# Nanobody replacements at the surface of a Wzt C-terminal domain

The starting nanobody covered a mostly β-stranded surface of a Wzt C-terminal domain-containing protein from unclassified Candidatus Omnitrophota. Its CDR2 ran along an exposed strand beside a hydrophobic patch, while CDR1 and CDR3 met a polar turn. All structures and binding effects described here were computed and would need to be confirmed by experiment.

Target sequence: MQVNSAILADFVQENHGKLYITGGGIDTLFANAAPVRHPSLGIAFRLTLSPAELGRTHELEILLVNADGGRIATVKAKIQAERPVQSTGWPVSVPLALNFAQIEFPVFGEYQFELMVNNSSINTIPFRVVQAPTVQRPA

Starting nanobody: QVQLQESGGGLVQAGGSLRLSCVASGRLLLTGRVVWFRQAPGKERKFVAAIGSGFRIWAESVKGRFTISRDNAKNTVHLQMNSLKPEDTAVYYCHSQQHPDLPDYWGKGTQVTVSS

Backbone model:
């Protein structure tokens, strides 16, 4: 199973095989102080499956990991993609959309989302949480 | 008016089965993403299962016991619940959203009660 697309965004949704991505391409979150409570962070993946993987159940895990390798959030699920009734020759893919509301980052620093399938890491999305520059200049 | 309606809930003993249905009225077609959630008393809503275009996703807590399916001819989505446990007791909701810029739709919910 391979990842063809992976992106962080403000909000993501899947419908009818499409990913709807608002404010995509995040690699840095800014906040005034830690701990940081971020109101909305979405992750989107498009997974391509081999023919042998169709009709079978796969274990999915999405980890949020800090710079020290500590897990600060985990989502576990199972997925199954149907075999097409008629083969088109085009690879079968599954679009995945997950939103985290009010996600907390204990400290500024480097983080990553890690996509695990059947206990194997198949993709990572690195990003940073940094203190916002002071916008007010001394008068 | 467009509405989603859940049915098939009820009281069942542990180890039993129920089949929930979600039917859309009006112009709403359940051909896209449809999600089942459940909410136990005093708890937040939790994801149970979703059906998309050619794929299904389950929460780990229900995999092997619950199956989501779709009947496009009847504009209906089902949740087959087998080997029911008391912790499955909740109100089960069907949810659909056609586009992020359009309203989403929720059913009123159907109560599932699993006795020991």
């Amino acid at each position: 199973m391979q990842v063809n697309s992976a992106i962080l965004a403000d909000f993501v949704q899947e419908n009818h095989g499409k990913l709807y991505i608002t404010g995509g391409g995040i690699d840095t979150l800014f906040a005034n102080a830690a701990p940081v409570r971020h109101p909305s962070l979405g992750i989107a993946f498009r997974l391509t499956l081999s023919p042998a993987e169709l009709g079978r159940t796969h274990e999915l895990e999405i980890l949020l990991v800090n710079a020290d390798g500590g897990r600060i959030a985990t989502v576990k699920a199972k997925i199954q993609a149907e075999r097409p009734v008629q083969s088109t020759g085009w690879p079968v893919s599954v679009p995945l959309a997950l939103n985290f509301a009010q996600i907390e980052f204990p400290v500024f620093g480097e983080y990553q989302f890690e996509l695990m399938v059947n206990n194997s890491s198949i993709n990572t999305i690195p990003f940073r949480v940094v203190q916002a520059p002071t916008v007010q200049r001394p008068a | 008016q467009v509405q989603l309606q859940e049915s098939g809930g009820g009281l069942v003993q542990a180890g039993g089965s129920l089949r929930l249905s979600c039917v859309a009225s009006g112009r709403l077609l359940l051909t896209g993403r449809v999600v089942w959630f459940r909410q136990a008393p005093g708890k937040e809503r939790k994801f149970v299962a979703a059906i998309g275009s050619g794929f299904r996703i389950w929460a780990e807590s229900v995999k092997g016991r619950f199956t989501i399916s779709r009947d496009n001819a009847k504009n209906t989505v089902h949740l087959q619940m087998n080997s029911l446990k008391p912790e499955d007791t909740a109100v089960y909701y069907c949810h659909s959203q056609q586009h992020p810029d359009l309203p989403d739709y929720w059913g009123k919910g159907t109560q599932v009660t699993v006795s020991s």

Numbering is sequential along each chain, with no antibody scheme applied. Every replacement was made in the nanobody, starting from the running best.

## Round 1: R33→K

R33→K in CDR1 left predicted binding essentially unchanged. Lysine kept the salt bridge to target E14 but lost arginine's packing and backbone hydrogen bond with target N15. The shared positive charge may have been sufficient. The starting design remained the running best.

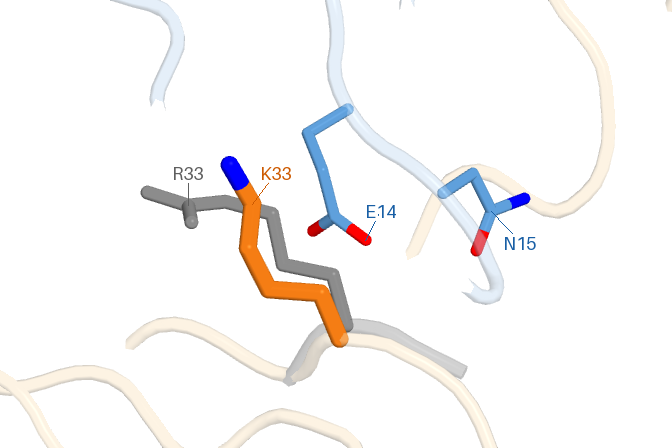
R33→K beside target E14 and N15, with the old side chain gray, the new one orange and target residues blue. In every panel, a dashed line is a polar contact in that particular model; only those that persist from model to model count as bonds in the text.

## Round 2: F55→V

With F55→V in CDR2, predicted binding was weaker. Phenylalanine had packed against target E14, V94 and P95, whereas the valine variant could not be placed reliably. Valine was probably too short to cover this patch, and it was dropped.

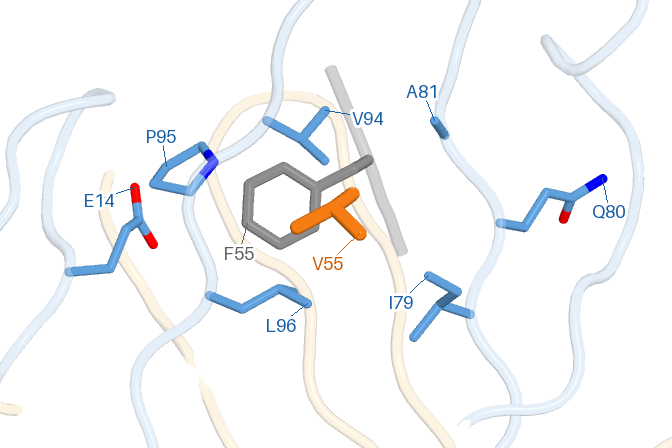
F55→V near target E14, V94 and P95.

## Round 3: F55→Y

F55→Y improved the modelled interface and entered the running best. Tyrosine still packed on target E14 and V94, though no longer on P95, and added a hydrogen bond to E14. Nanobody R56 also gained one to target Q80. A ring with a hydroxyl plausibly suited a hydrophobic patch with a polar rim.

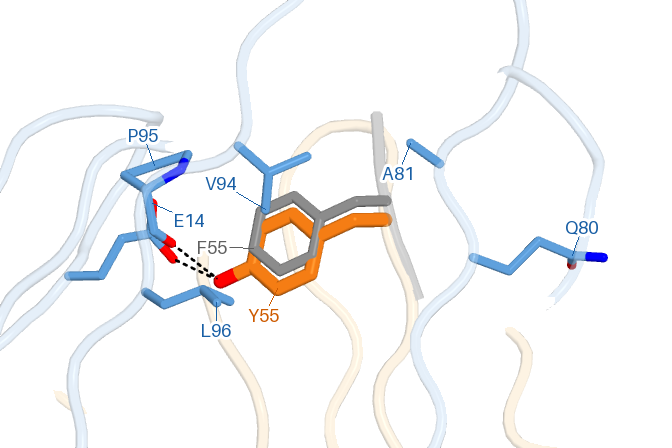
F55→Y near target E14, Q80 and V94.

## Round 4: G54→L and R56→K

The CDR2 pair G54→L and R56→K was strongly disfavored by the calculation and was discarded. G54 and R56 had formed backbone-to-backbone hydrogen bonds with target E82 and Q80, respectively, and R56 had a further bond to Q80. The variant had no dependable binding geometry, and neither replacement could be blamed individually.

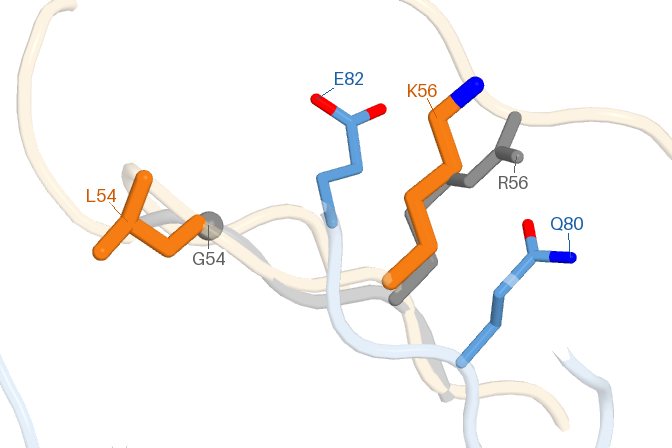
G54→L and R56→K beside target Q80 and E82.

## Round 5: G54→Y

The G54→Y variant was predicted to bind far more weakly and was set aside. Glycine had paired with the backbone of target E82, but with tyrosine the position of the nanobody became uncertain. A large ring may have crowded the strand pairing.

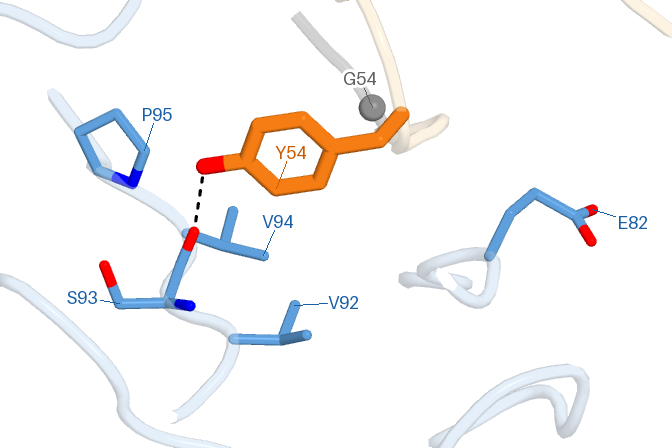
G54→Y near target E82 and S93.

## Round 6: P100→T

P100→T in CDR3 was predicted to be harmful, so proline stayed. Its ring had rested against target Y20, while threonine made no persistent contact. Nanobody G32 also lost its hydrogen bond to target H16, and E60 its packing on target K76, although T31 and Y55 gained packing. Proline probably offered both a nonpolar face and a constraint on the loop.

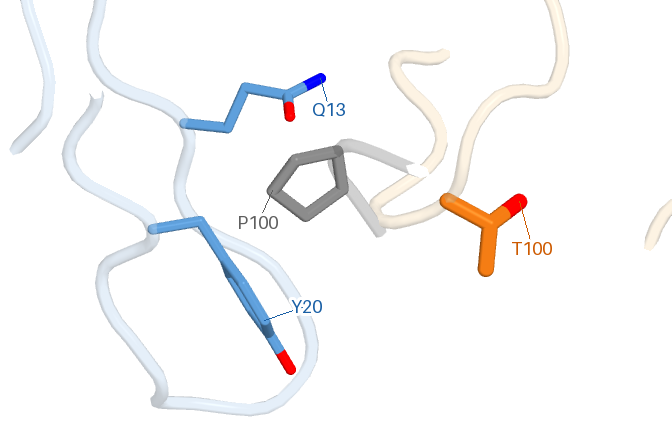
P100→T near target Q13 and Y20.

## Round 7: G54→N

Predicted binding was stronger with G54→N, which joined the running best. Asparagine preserved the backbone pairing with target E82 and added a hydrogen bond to the backbone of target S93. Nanobody W58 also gained packing on target I79. The short amide apparently bridged to a second strand without the crowding suspected for tyrosine.

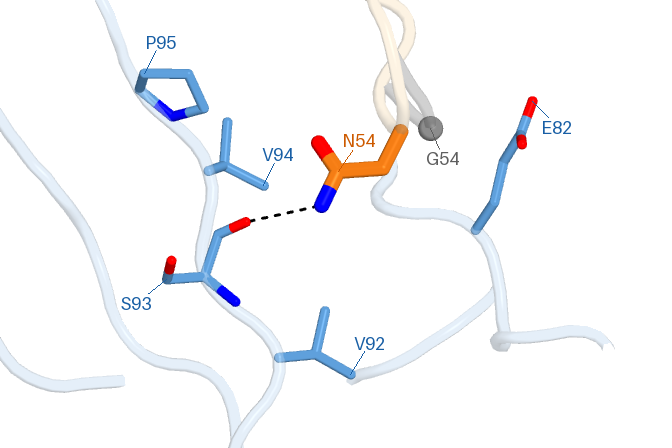
G54→N near target E82 and S93.

## Round 8: Y55→L

The modelled interface deteriorated with Y55→L, and tyrosine was retained. Leucine packed on target A81 and V94 but gave up the hydrogen bond to E14 and the packing on E14 and P95. The bond from nanobody N54 to target S93 also disappeared. As with valine, an aliphatic side chain seemed a poor substitute for the ring.

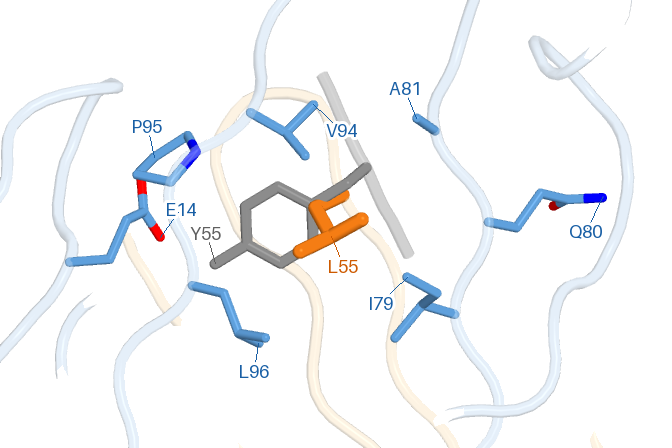
Y55→L near target E14, A81, V94 and P95.

## Round 9: I57→Y

I57→Y in CDR2 was disfavored by the calculation and was not kept. Isoleucine had packed on target A77, whereas tyrosine lay against target I79 and L96. These contacts did not explain the decline, although the larger, more polar side chain may have fitted the hydrophobic site less well.

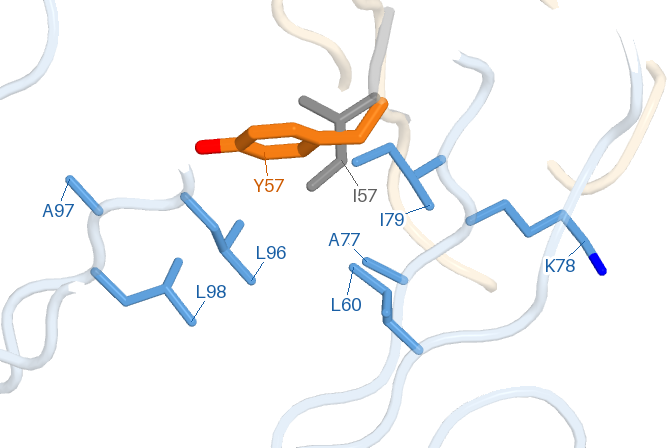
I57→Y near target A77, I79 and L96.

## Round 10: N54→Q

N54→Q made predicted binding much weaker, so asparagine stayed. Glutamine maintained the backbone pairing with target E82 but lost the bond to S93. New hydrogen bonds from nanobody S53 to target E14 and G17, and packing of Q97 on target F11, did not compensate. One extra methylene probably misplaced the amide in a confined space.

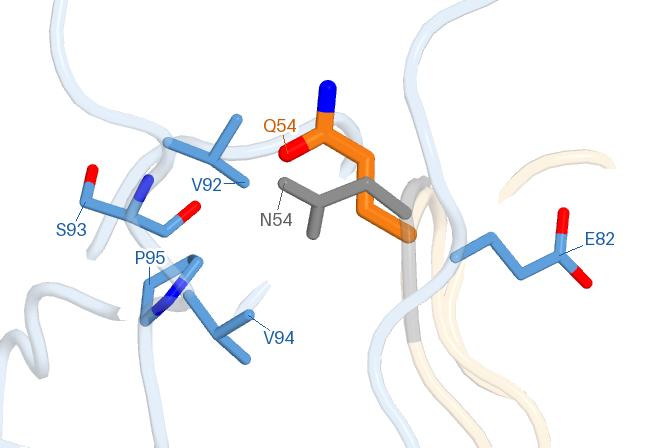
N54→Q near target E82 and S93.

## Round 11: G52→M and Q98→E

Together, G52→M in CDR2 and Q98→E in CDR3 were predicted to be helpful, and both were carried forward. Their own contacts hardly changed: residue 52 still only grazed target E14, and residue 98 kept its backbone hydrogen bond to target N15.

Elsewhere, nanobody S53 gained hydrogen bonds to target E14 and the G17 backbone, while Y55 lost its bond to E14. Nanobody R33 took over from Q97 in packing on target Q13. The benefit may have come from this rearrangement, but could not be assigned to either replacement.

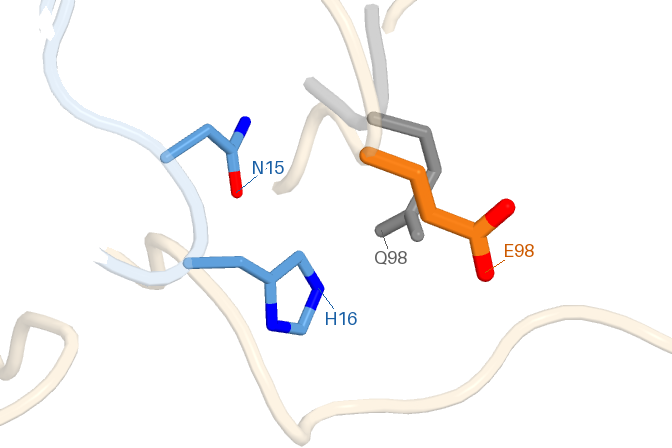
Q98→E beside target N15 and H16.

## Round 12: I57→T

The I57→T variant was predicted to bind more weakly and was rejected. Packing at this position moved from target A77 to I79. Nanobody M52 and Y55 gained packing, but R33 lost its contact with target Q13, and S53 lost a hydrogen bond to target E14 and packing on H16. Alongside the tyrosine result, this suggested a preference for a nonpolar side chain of medium size.

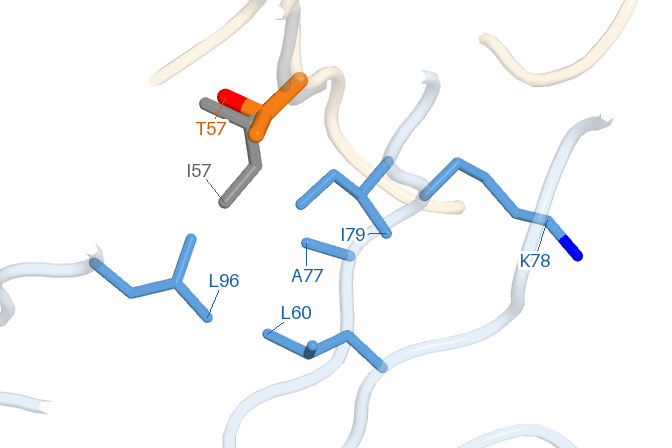
I57→T near target A77 and I79.

## Round 13: R33→L

With R33→L, the modelled interface deteriorated sharply, and arginine was kept. It had packed on target Q13 and bonded to N15 through the backbone, while the leucine variant found no reliable placement. Since lysine had been tolerated, length and positive charge probably mattered near the acidic target E14, even though the running best showed no salt bridge there.

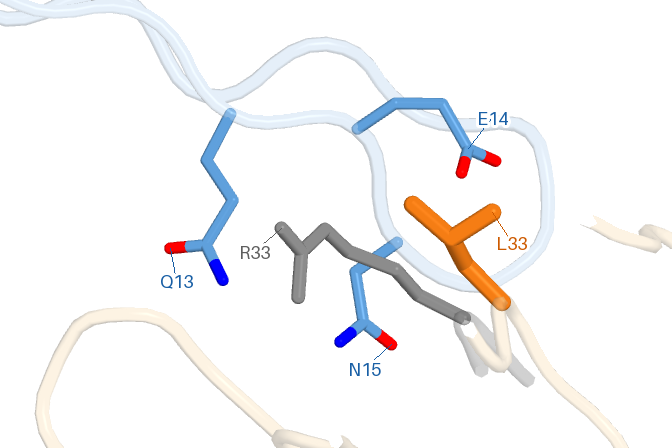
R33→L near target Q13, E14 and N15.

## Round 14: L29→D, S53→V, I57→L and W58→Q

The combination of L29→D in CDR1 with S53→V, I57→L and W58→Q in CDR2 was predicted to bind more tightly and became the running best. Residue 29 had no lasting target contact before or after. V53 kept serine's packing on target H16 but lost the hydrogen bonds to E14 and G17. L57 packed on target I79 instead of A77. Q58 preserved the backbone pairing with target K78 but shed tryptophan's packing on target T57, K78, I79 and Q80.

Nanobody M52 gained packing on target E14, Y55 exchanged target L96 for A81, and R33 lost its packing on target Q13. With so much contact lost, the improvement had no clear explanation, and no single replacement could be credited.

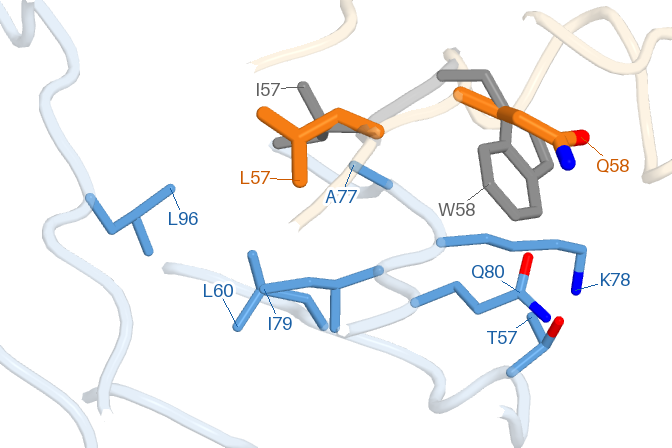
I57→L and W58→Q near target A77, K78, I79 and Q80.

## Round 15: Y55→W

Y55→W was predicted to be very harmful and was not adopted. Tryptophan kept the packing on target I79, A81, V94 and P95 and added L96, but lost the hydrogen bond that tyrosine by then made to the P95 backbone. Nanobody Q58 gained packing on target K78, while M52 lost its packing on target E14. The larger ring may have fitted poorly, and it lacked tyrosine's hydroxyl.

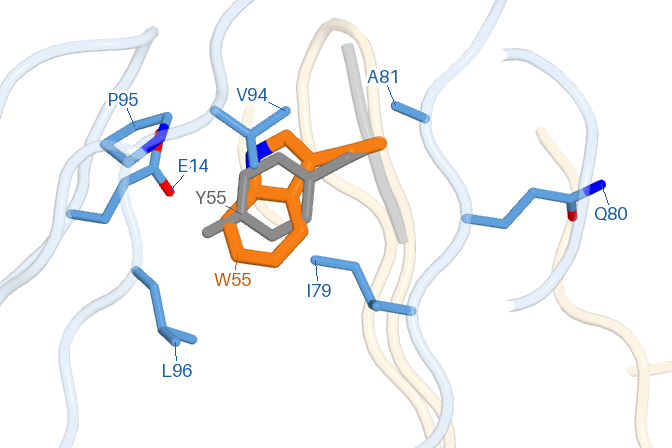
Y55→W near target I79, A81, V94, P95 and L96.

## The final design and the target's preferences

The best design overall came from round 14 and carried L29→D, G52→M, S53→V, G54→N, F55→Y, I57→L, W58→Q and Q98→E. Its predicted binding was far stronger than that of the starting nanobody, and its interface was modelled with confidence.

Final nanobody: QVQLQESGGGLVQAGGSLRLSCVASGRLDLTGRVVWFRQAPGKERKFVAAIMVNYRLQAESVKGRFTISRDNAKNTVHLQMNSLKPEDTAVYYCHSQEHPDLPDYWGKGTQVTVSS

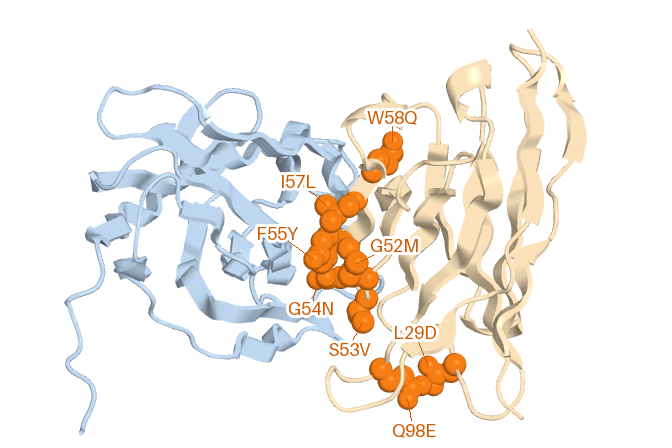
The final complex, with the target pale blue, the nanobody pale orange and side chains that differ from the start as orange spheres.

The predictions favored a binder that extended the target's sheet, with the backbones of nanobody residues 54, 56, 58 and 60 pairing with target E82, Q80, K78 and K76. Along this strand, they favored asparagine at 54 to reach the target S93 backbone, and tyrosine at 55 to cover target I79, A81, V94 and P95 while forming a hydrogen bond. A medium-sized aliphatic side chain suited 57. R56 engaged target Q80 and E82, although it was never varied alone.

At the polar turn, the calculation favored a long basic residue at nanobody position 33 and proline at 100, against target Y20, while residues 97 and 98 made backbone hydrogen bonds to target N15. The replacements to avoid, by prediction, were leucine at 33, tyrosine or glutamine at 54, valine, leucine or tryptophan at 55, tyrosine or threonine at 57, and threonine at 100.